# A walk through a two-helix binder on a THUMP domain protein

The target is the THUMP domain-containing protein from *Cymbomonas tetramitiformis*, and the sequence used here may be only one domain of it. THUMP domains are best known as RNA-binding modules.

The surface covered by the binder is mixed in character. Its greasy part is helical: target Ile127, Gly131 and Phe132, with Ser130 and Ser135 among them and the loop residue Met147 nearby. Beside it runs a strand, Arg109 to Arg114, that carries positive charge at both ends. Further out lie acidic residues (Asp10, Glu148) and a loop around Tyr178 and Arg180.

Target sequence: MASLYLATTDGGFEEILSAEVAQQGGIVKEIRQGKVVFERGTANLSTLRKLKCAHAILAFVRFIENVPKDRAALEILEAALLDKEAWEPALLILQEWRPDLRGRLPTFRVTAHRRCSVRPKHQYSSIEISGFVGSALHETMRWPVRMENFDVEVQAWLLDCTATVAISLIYSCDAKLYTRDSAGR

The starting binder was a 69-residue minibinder with two helices joined by a loop. In helix 1, Leu25 and Phe26 lay against target Ile127, while Glu15 and Lys23 formed salt bridges with target Arg109 and Glu148. The loop placed Pro30, Phe31 and Trp33 over the greasy helical patch. In helix 2, Asp49 paired with target Arg114, and Arg60 with target Asp10.

Starting binder sequence: DKEVEIAKEILETLEKQHTKLLKILFNDGPFGWRNLSKEELEKYSKIYDVLNDLMDKVSRFLKRKEDEE

The two are predicted to dock like this:
Amino acid sequence: MASLYLATTDGGFEEILSAEVAQQGGIVKEIRQGKVVFERGTANLSTLRKLKCAHAILAFVRFIENVPKDRAALEILEAALLDKEAWEPALLILQEWRPDLRGRLPTFRVTAHRRCSVRPKHQYSSIEISGFVGSALHETMRWPVRMENFDVEVQAWLLDCTATVAISLIYSCDAKLYTRDSAGR
Amino acid sequence: DKEVEIAKEILETLEKQHTKLLKILFNDGPFGWRNLSKEELEKYSKIYDVLNDLMDKVSRFLKRKEDEE
Repeated sequence: MASLYLATTDGGFEEILSAEVAQQGGIVKEIRQGKVVFERGTANLSTLRKLKCAHAILAFVRFIENVPKDRAALEILEAALLDKEAWEPALLILQEWRPDLRGRLPTFRVTAHRRCSVRPKHQYSSIEISGFVGSALHETMRWPVRMENFDVEVQAWLLDCTATVAISLIYSCDAKLYTRDSAGR
Repeated sequence: DKEVEIAKEILETLEKQHTKLLKILFNDGPFGWRNLSKEELEKYSKIYDVLNDLMDKVSRFLKRKEDEE
């Protein structure tokens, strides 16, 4: 699978962000509410760090569609992420942006964001989403989970029935104090 | 710039509280929260969501100030 980036923005600004990505040499592949998925193309890492229309830049893992509102969702999310093919393209990007992690298993934590704009309500919490996503990464890649002094932050969004999973880029414990959801900057 | 420094201090404080909460919820494992009662999990879930939202807002403010430079 191709290695893809994710850039995030406010809802309604996706076309402006897409234009900036293209201007910098990226190849836009998919647009969702508040999210633009793209290939690096000819863009270099320094220009990607400075995308003005983006809140955060991440290594894209996958979208997970048709996530139900009942608790069956948690195992569906976990099963979709127990898949090395979902993670490995994102890890190639991570290795380029984080050469300090070469030769060891990175520690990680998951931050989950949940928004339910259409009824029925989700019957599970962001904490539970975080747990099942983290379990899948731990089992698949054997990375240890750490809540403090971690190497990598994984982001999970669930908007109604669509989940998005991605790995924050350019992340270290020192840098995260100032730009949490833009750790890939 | 005073407002940027205040925002950085706020974000640092929020991050410290966020880390404390994550240690309660996960104890460096994906399912540490299973040891909590249903009532505790619901309460902490509300706090978790609020902290994440606040940290996101402060981070976006700092990003805008960086970009205005």

The structures and the binding outcomes in this document all came from a structure prediction model; none was measured in a laboratory. Whether any of these designs really binds is unknown. Each mutant below is compared with the incumbent, meaning the best design up to that point.

## 1. Leu11Ser

The Leu11Ser mutant's predicted binding to the target paralleled the incumbent's, so the mutation was not carried forward. Leu11 sits in helix 1, where its nonpolar side chain rested against target Tyr178. Serine, shorter and polar, made no lasting contact with the target. The lost contact with Tyr178 probably contributed little to the predicted binding.

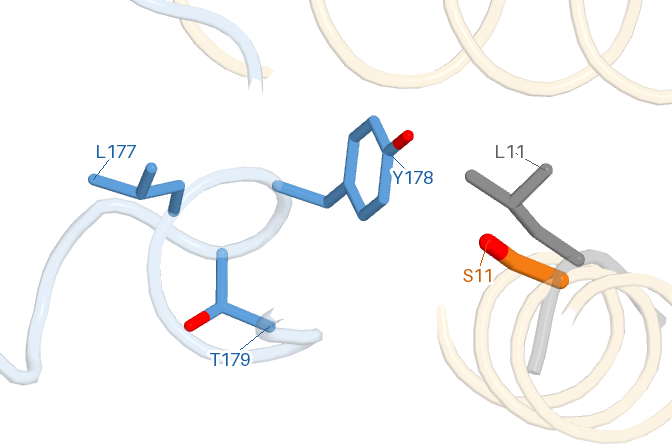
Close-up of Leu11Ser with target residues Leu177, Tyr178 and Thr179; the old side chain is gray, the new one orange and the target's residues blue. The close-ups each come from a single predicted structure, whose polar contacts are dashed; a bond that most other predictions lack is treated as absent in the text.

## 2. Asp56Ser

The Asp56Ser mutant should bind the target just as the incumbent does, according to the model, and the incumbent stayed in place. Asp56, in helix 2, formed a salt bridge with target Arg180 but also sat close to target Asp181, which carries the same negative charge. Serine touched neither residue steadily. One plausible reading is that attraction and repulsion had roughly cancelled, so removing the charge changed little.

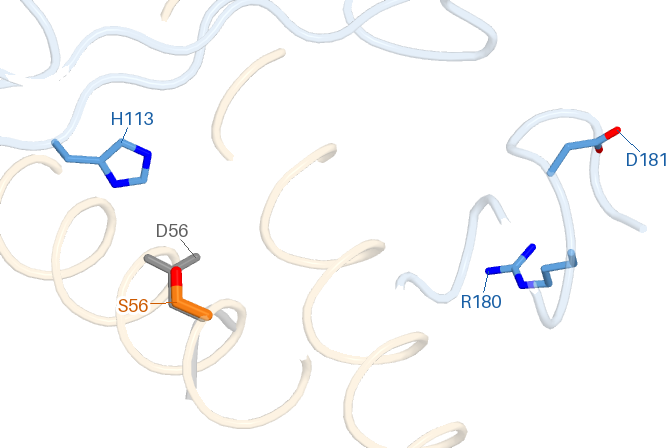
Close-up of Asp56Ser with target residues His113, Arg180 and Asp181.

## 3. Phe26Leu

After Phe26Leu, the binder was predicted to bind more loosely than the incumbent, and the mutation was dropped. Phe26 is near the end of helix 1, where its ring lay against target Ile127, Ser130 and Met147. Leucine kept Ile127 and Met147 but lost Ser130. Nearby, Leu11 and His18 picked up contacts with target Ala175 and Thr111, which evidently did not compensate. Leucine is nonpolar too, so the likely shortfall was the size and aromatic character of the ring.

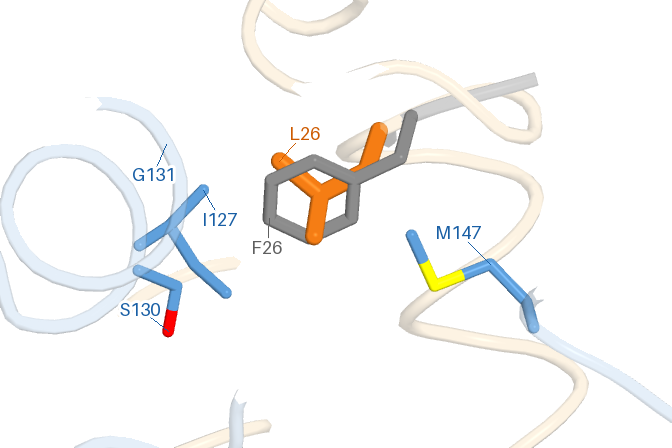
Close-up of Phe26Leu with target residues Ile127, Ser130, Gly131 and Met147.

## 4. Leu22Lys

The Leu22Lys mutant was a drop, predicted to bind the target far worse than the incumbent. Leu22, in helix 1, lay against target Arg109 and Met147. Lysine still touched Met147, and its side chain hydrogen-bonded to the backbone of target Val110, but the contact with Arg109 was gone. In helix 2, Tyr48 also lost its hydrogen bond to the backbone of target Ala112. A likely reason for the large loss is that lysine brought a positive charge into the neighborhood of the positively charged Arg109.

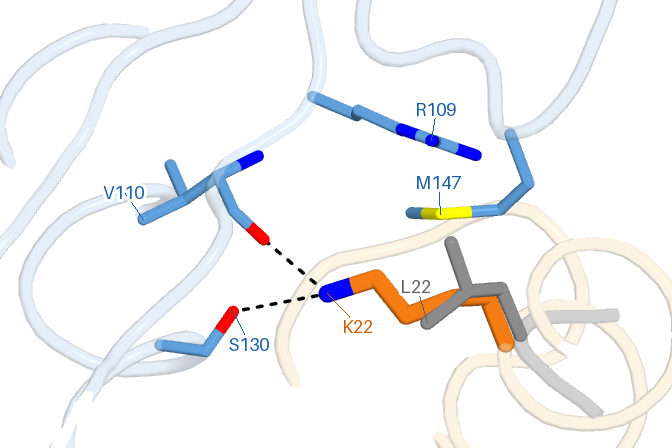
Close-up of Leu22Lys with target residues Arg109, Val110, Ser130 and Met147.

## 5. His18Gln/Ser59Arg

The His18Gln/Ser59Arg mutant's predicted binding paralleled the incumbent's, and neither mutation was kept. In helix 1, His18 had only grazed target Arg109, Thr111 and Arg180; glutamine formed a hydrogen bond with Arg109. In helix 2, the side chain of Ser59 had hydrogen-bonded to the backbone of target Arg180, whereas arginine lay against target Tyr171 and Cys173. Meanwhile Glu15 lost its salt bridge with Arg109. Gains and losses may have balanced, but the pair was tried together, so the separate effects remain unknown.

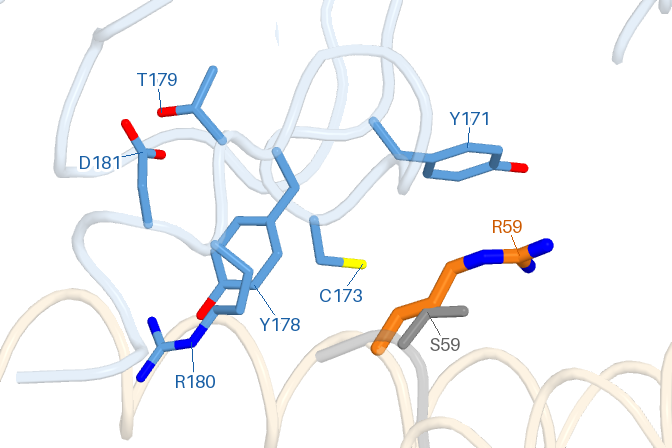
Close-up of Ser59Arg with target residues Tyr171, Cys173, Tyr178, Thr179, Arg180 and Asp181.

## 6. Trp33Tyr/Ser59Gln

The Trp33Tyr/Ser59Gln mutant should bind the target more avidly than the incumbent, by the model's estimate, and it became the new incumbent with both mutations. Trp33, in the loop, had covered target Ile127, Glu128 and Phe132. Tyrosine, a smaller aromatic, held on to Ile127 and Glu128 but not Phe132. In helix 2, Ser59 gave up its hydrogen bond to the backbone of target Arg180, and Gln59 only skimmed target Tyr171 and Ser172. These contacts show losses rather than gains, so they do not explain the improvement, nor do they say which mutation brought it.

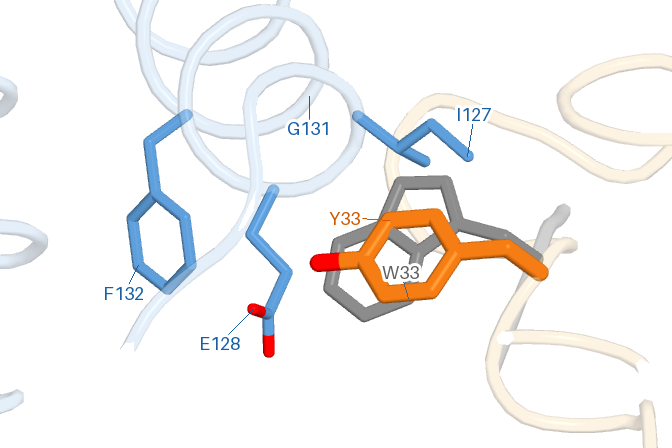
Close-up of Trp33Tyr with target residues Ile127, Glu128, Gly131 and Phe132.

## 7. Leu22Asn

After Leu22Asn, the binder was predicted to bind tighter than the incumbent, and Asn22 joined Tyr33 and Gln59 in the new incumbent. This is the helix 1 position beside target Arg109 and Met147. Asparagine kept contact with both, and neighboring His18 gained a hydrogen bond with Arg109. A plausible reason is that a polar but uncharged side chain suits a spot next to a charged residue better than leucine does, without the repulsion expected from lysine.

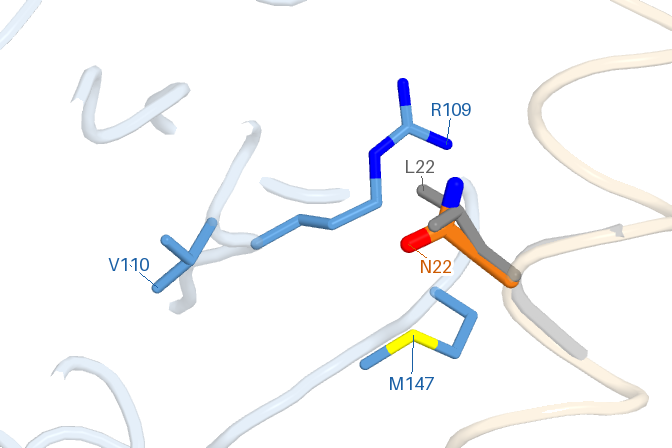
Close-up of Leu22Asn with target residues Arg109, Val110 and Met147.

## 8. Lys8Leu/Phe31Leu

The Lys8Leu/Phe31Leu mutant brought no gain and no loss in predicted binding, so the incumbent remained. Lys8, early in helix 1, had no steady contact with the target; leucine there reached target Ala175. In the loop, Phe31 had lain against target Phe132 and Ser135, and leucine settled on Gly131 and Phe132 instead. Leucine is also nonpolar, which may be why the loop tolerated it, although a benefit from Leu8 could have hidden a cost at position 31.

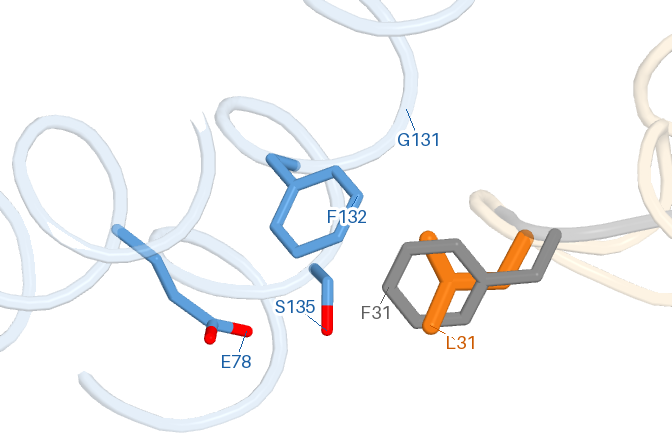
Close-up of Phe31Leu with target residues Glu78, Gly131, Phe132 and Ser135.

## 9. Glu12Lys

The Glu12Lys mutant's predicted binding paralleled the incumbent's, and the mutation was left behind. Glu12, in helix 1, rested against target Tyr178. Lysine, with the opposite charge, made only passing contact with that residue. In helix 2, Asn52 also lost its contact with target His113. That a full charge reversal changed so little suggests that the charge at position 12 was not doing much for binding.

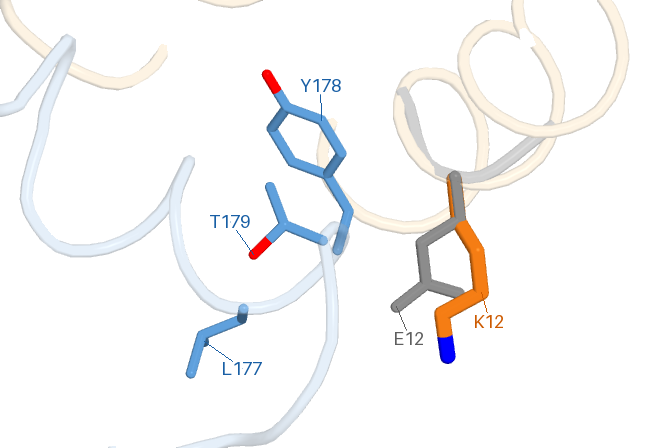
Close-up of Glu12Lys with target residues Leu177, Tyr178 and Thr179.

## 10. His18Arg/Arg60His

The His18Arg/Arg60His mutant should bind the target far less avidly than the incumbent, in the model's view, and both mutations were rejected. His18 had hydrogen-bonded to target Arg109 and touched Thr111; arginine there put a second positive charge close to Arg109. In helix 2, Arg60 had held target Asp10 in a salt bridge and hydrogen-bonded to His55, while histidine kept only a contact with His55. The binder also shifted on the target, and Asn22 lost its contact with Arg109. Charge repulsion at position 18 and the lost salt bridge at position 60 are both possible causes, and this pair cannot separate them.

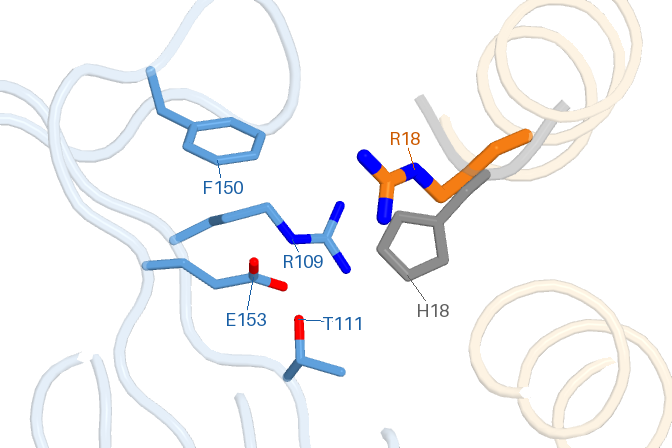
Close-up of His18Arg with target residues Arg109, Thr111, Phe150 and Glu153.

## 11. His18Arg

After His18Arg, the binder was expected to bind much more loosely than the incumbent, which was retained. Arg60 was intact here, so this mutant tests position 18 alone. Arginine again lost the hydrogen bond to target Arg109 and the contact with Thr111, and set like charges near each other. The binder shifted once more, with Thr19 and Asn22 losing Arg109 and Lys23 losing its contact with Glu148. Repulsion between the two arginines is the likely reason, and this one mutation was enough for a large predicted loss.

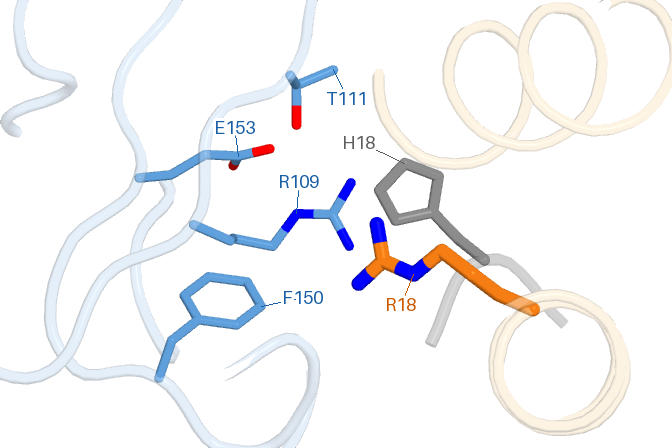
Close-up of His18Arg with target residues Arg109, Thr111, Phe150 and Glu153.

## 12. Phe31Tyr

The Phe31Tyr mutant was a drop, predicted to bind the target worse than the incumbent. Phe31 in the loop had touched target Phe132 and Ser135. Tyrosine kept Ser135 and gained a hydrogen bond with target Glu139, but it lost Phe132. Around it, Pro30 lost Gly131 and Tyr33 lost Ile127. The hydroxyl is the only difference between the two side chains, so a polar group was probably a poor fit for this greasy patch, even with a new hydrogen bond.

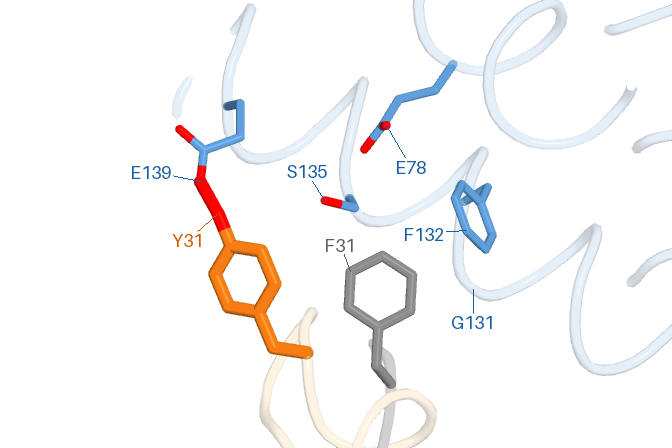
Close-up of Phe31Tyr with target residues Glu78, Gly131, Phe132, Ser135 and Glu139.

## 13. Glu12Met

The Glu12Met mutant's predicted binding paralleled the incumbent's, and Glu12 stayed. In helix 1, glutamate's contact with target Tyr178 was exchanged for methionine's contact with the adjacent Thr179. One modest contact replaced another, which probably explains the unchanged result. Acidic, basic and nonpolar side chains had now all given similar predictions at this position.

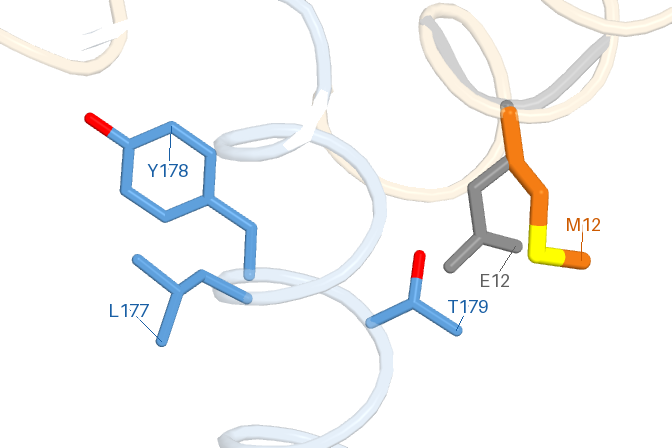
Close-up of Glu12Met with target residues Leu177, Tyr178 and Thr179.

## 14. Lys23Met/Ser45Gln

The Lys23Met/Ser45Gln mutant should bind the target far less avidly than the incumbent, the model indicated, and neither mutation was adopted. Lys23, in helix 1, had formed a salt bridge with target Glu148; methionine has no charge with which to do so. Ser45, in helix 2, had only brushed target Ser125 and Ile127. The model could not place this mutant reliably on the target, so its new contacts cannot be read. Loss of the salt bridge is a reasonable suspect, but the contribution of Gln45 is unresolved.

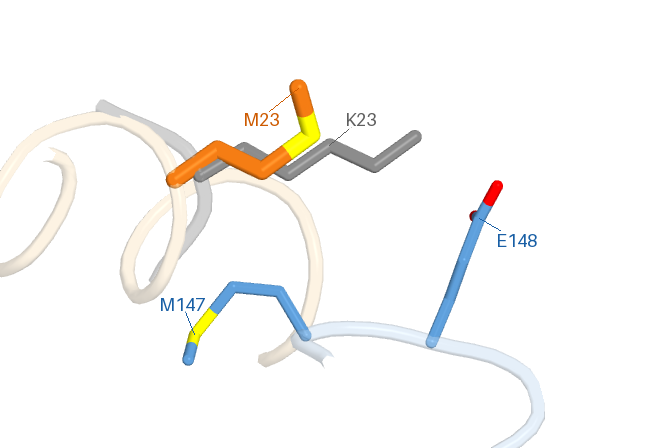
Close-up of Lys23Met, laid onto the earlier design's pose, with target residues Met147 and Glu148.

## 15. Phe26His

After Phe26His, the binder was predicted to bind more loosely than the incumbent, so Phe26 was retained. Histidine kept contact with target Met147 and formed a hydrogen bond with Ser130, but it lost Ile127. Histidine has a ring, yet a smaller and more polar one. Taken with the earlier leucine result, this suggests that the position favors a side chain that is both large and nonpolar.

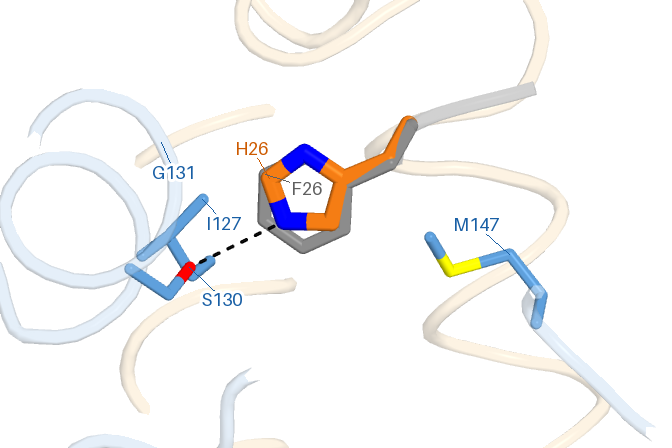
Close-up of Phe26His with target residues Ile127, Ser130, Gly131 and Met147.

## 16. Pro30Phe/Tyr33Trp

The Pro30Phe/Tyr33Trp mutant brought no gain and no loss in predicted binding, and the incumbent kept Pro30 and Tyr33. Both positions are in the loop. Pro30 had touched target Gly131 and Ser135; phenylalanine spread further, reaching Phe108, Gly134, His138 and Val145 as well. Trp33 regained Phe132 while keeping Ile127 and Glu128. All this added contact brought no predicted benefit, and the contacts do not show why.

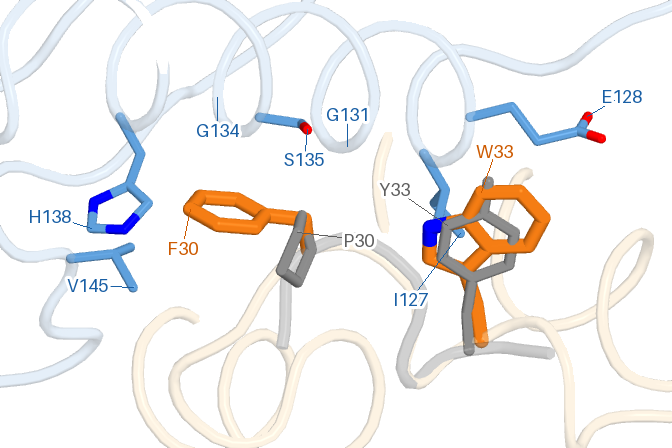
Close-up of Pro30Phe/Tyr33Trp with target residues Ile127, Glu128, Gly131, Gly134, Ser135, His138 and Val145.

## 17. Glu5Asn/Arg34Thr

The Glu5Asn/Arg34Thr mutant's predicted binding underperformed the incumbent's, and both mutations were discarded. Glu5, near the start of helix 1, had no steady contact with the target, and neither did asparagine. Arg34, in the loop, had only brushed target Phe132, and threonine lost even that. The binder nevertheless shifted, and Pro30 lost Gly131 and Ser135. The direct contacts of the two mutated residues do not explain the loss, and it cannot be assigned to either one.

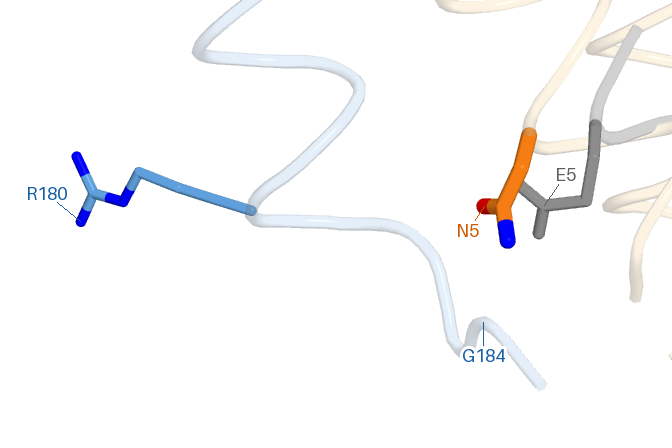
Close-up of Glu5Asn with target residues Arg180 and Gly184.

## 18. Leu25Phe

The Leu25Phe mutant should bind the target just as the incumbent does, as far as the model could tell, so Leu25 stayed. Leu25, in helix 1, rested against target Ile127, and phenylalanine did the same. Swapping one nonpolar side chain for another probably preserved what mattered here.

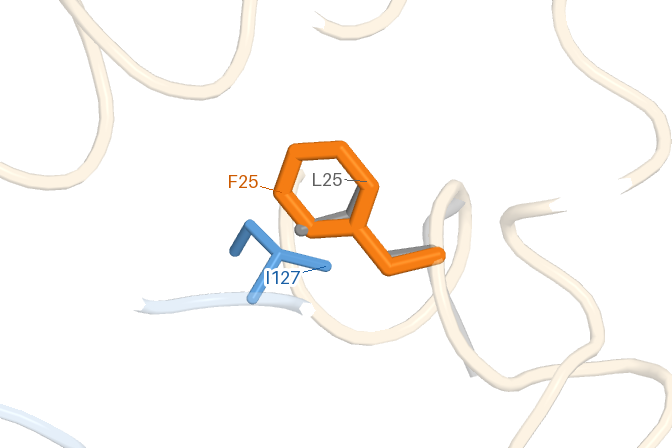
Close-up of Leu25Phe with target residue Ile127.

## The final design

The best design overall was the incumbent set by Leu22Asn, which carries Asn22, Tyr33 and Gln59. It was predicted to bind far better than the starting binder, and the model placed it on the target with confidence.

Final binder sequence: DKEVEIAKEILETLEKQHTKLNKILFNDGPFGYRNLSKEELEKYSKIYDVLNDLMDKVQRFLKRKEDEE

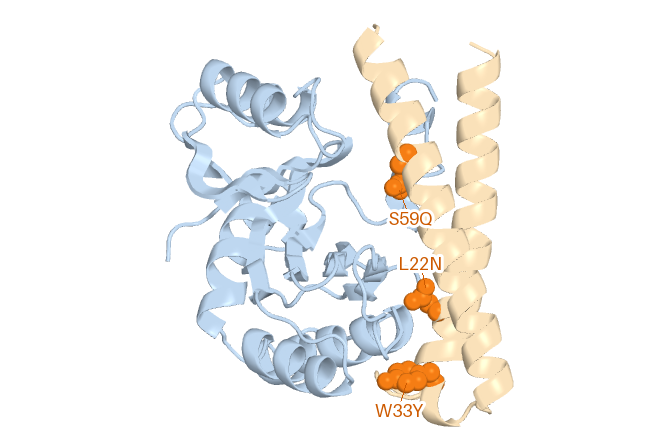
The whole final complex, with the target pale blue, the binder pale orange and the side chains that differ from the start shown as orange spheres.

## What this target wants from a binder

The predictions favor a greasy center with carefully chosen charges around it. At the center, over target Ile127 and Met147, position 26 calls for a large, nonpolar aromatic: phenylalanine was preferred to both leucine and histidine. Position 25 needs a nonpolar side chain, and leucine and phenylalanine served equally well. At position 31, near target Phe132, phenylalanine was favored over tyrosine; leucine may also do, though it was tried only alongside Lys8Leu. Position 33 accepts tyrosine or tryptophan, but each exchange there came with a second mutation, so any preference is uncertain.

Next to target Arg109, the predictions favor side chains that are polar without being positively charged. Asparagine was best at position 22, and histidine served well at position 18. Lysine at 22 and arginine at 18 each brought a large predicted loss, making added positive charge here the clearest thing to avoid.

Elsewhere, charges should be matched to their partners. Lys23 faces target Glu148, Asp49 faces Arg114, Arg60 faces Asp10 and Glu15 faces Arg109. Keeping these pairs is sensible, but none was tested by a mutation of its own. The surroundings of target Tyr178 and Arg180 look forgiving: changes at positions 11, 12 and 56 made little predicted difference. More contact is not a goal in itself, since the broader loop side chains of Pro30Phe/Tyr33Trp gave no predicted gain.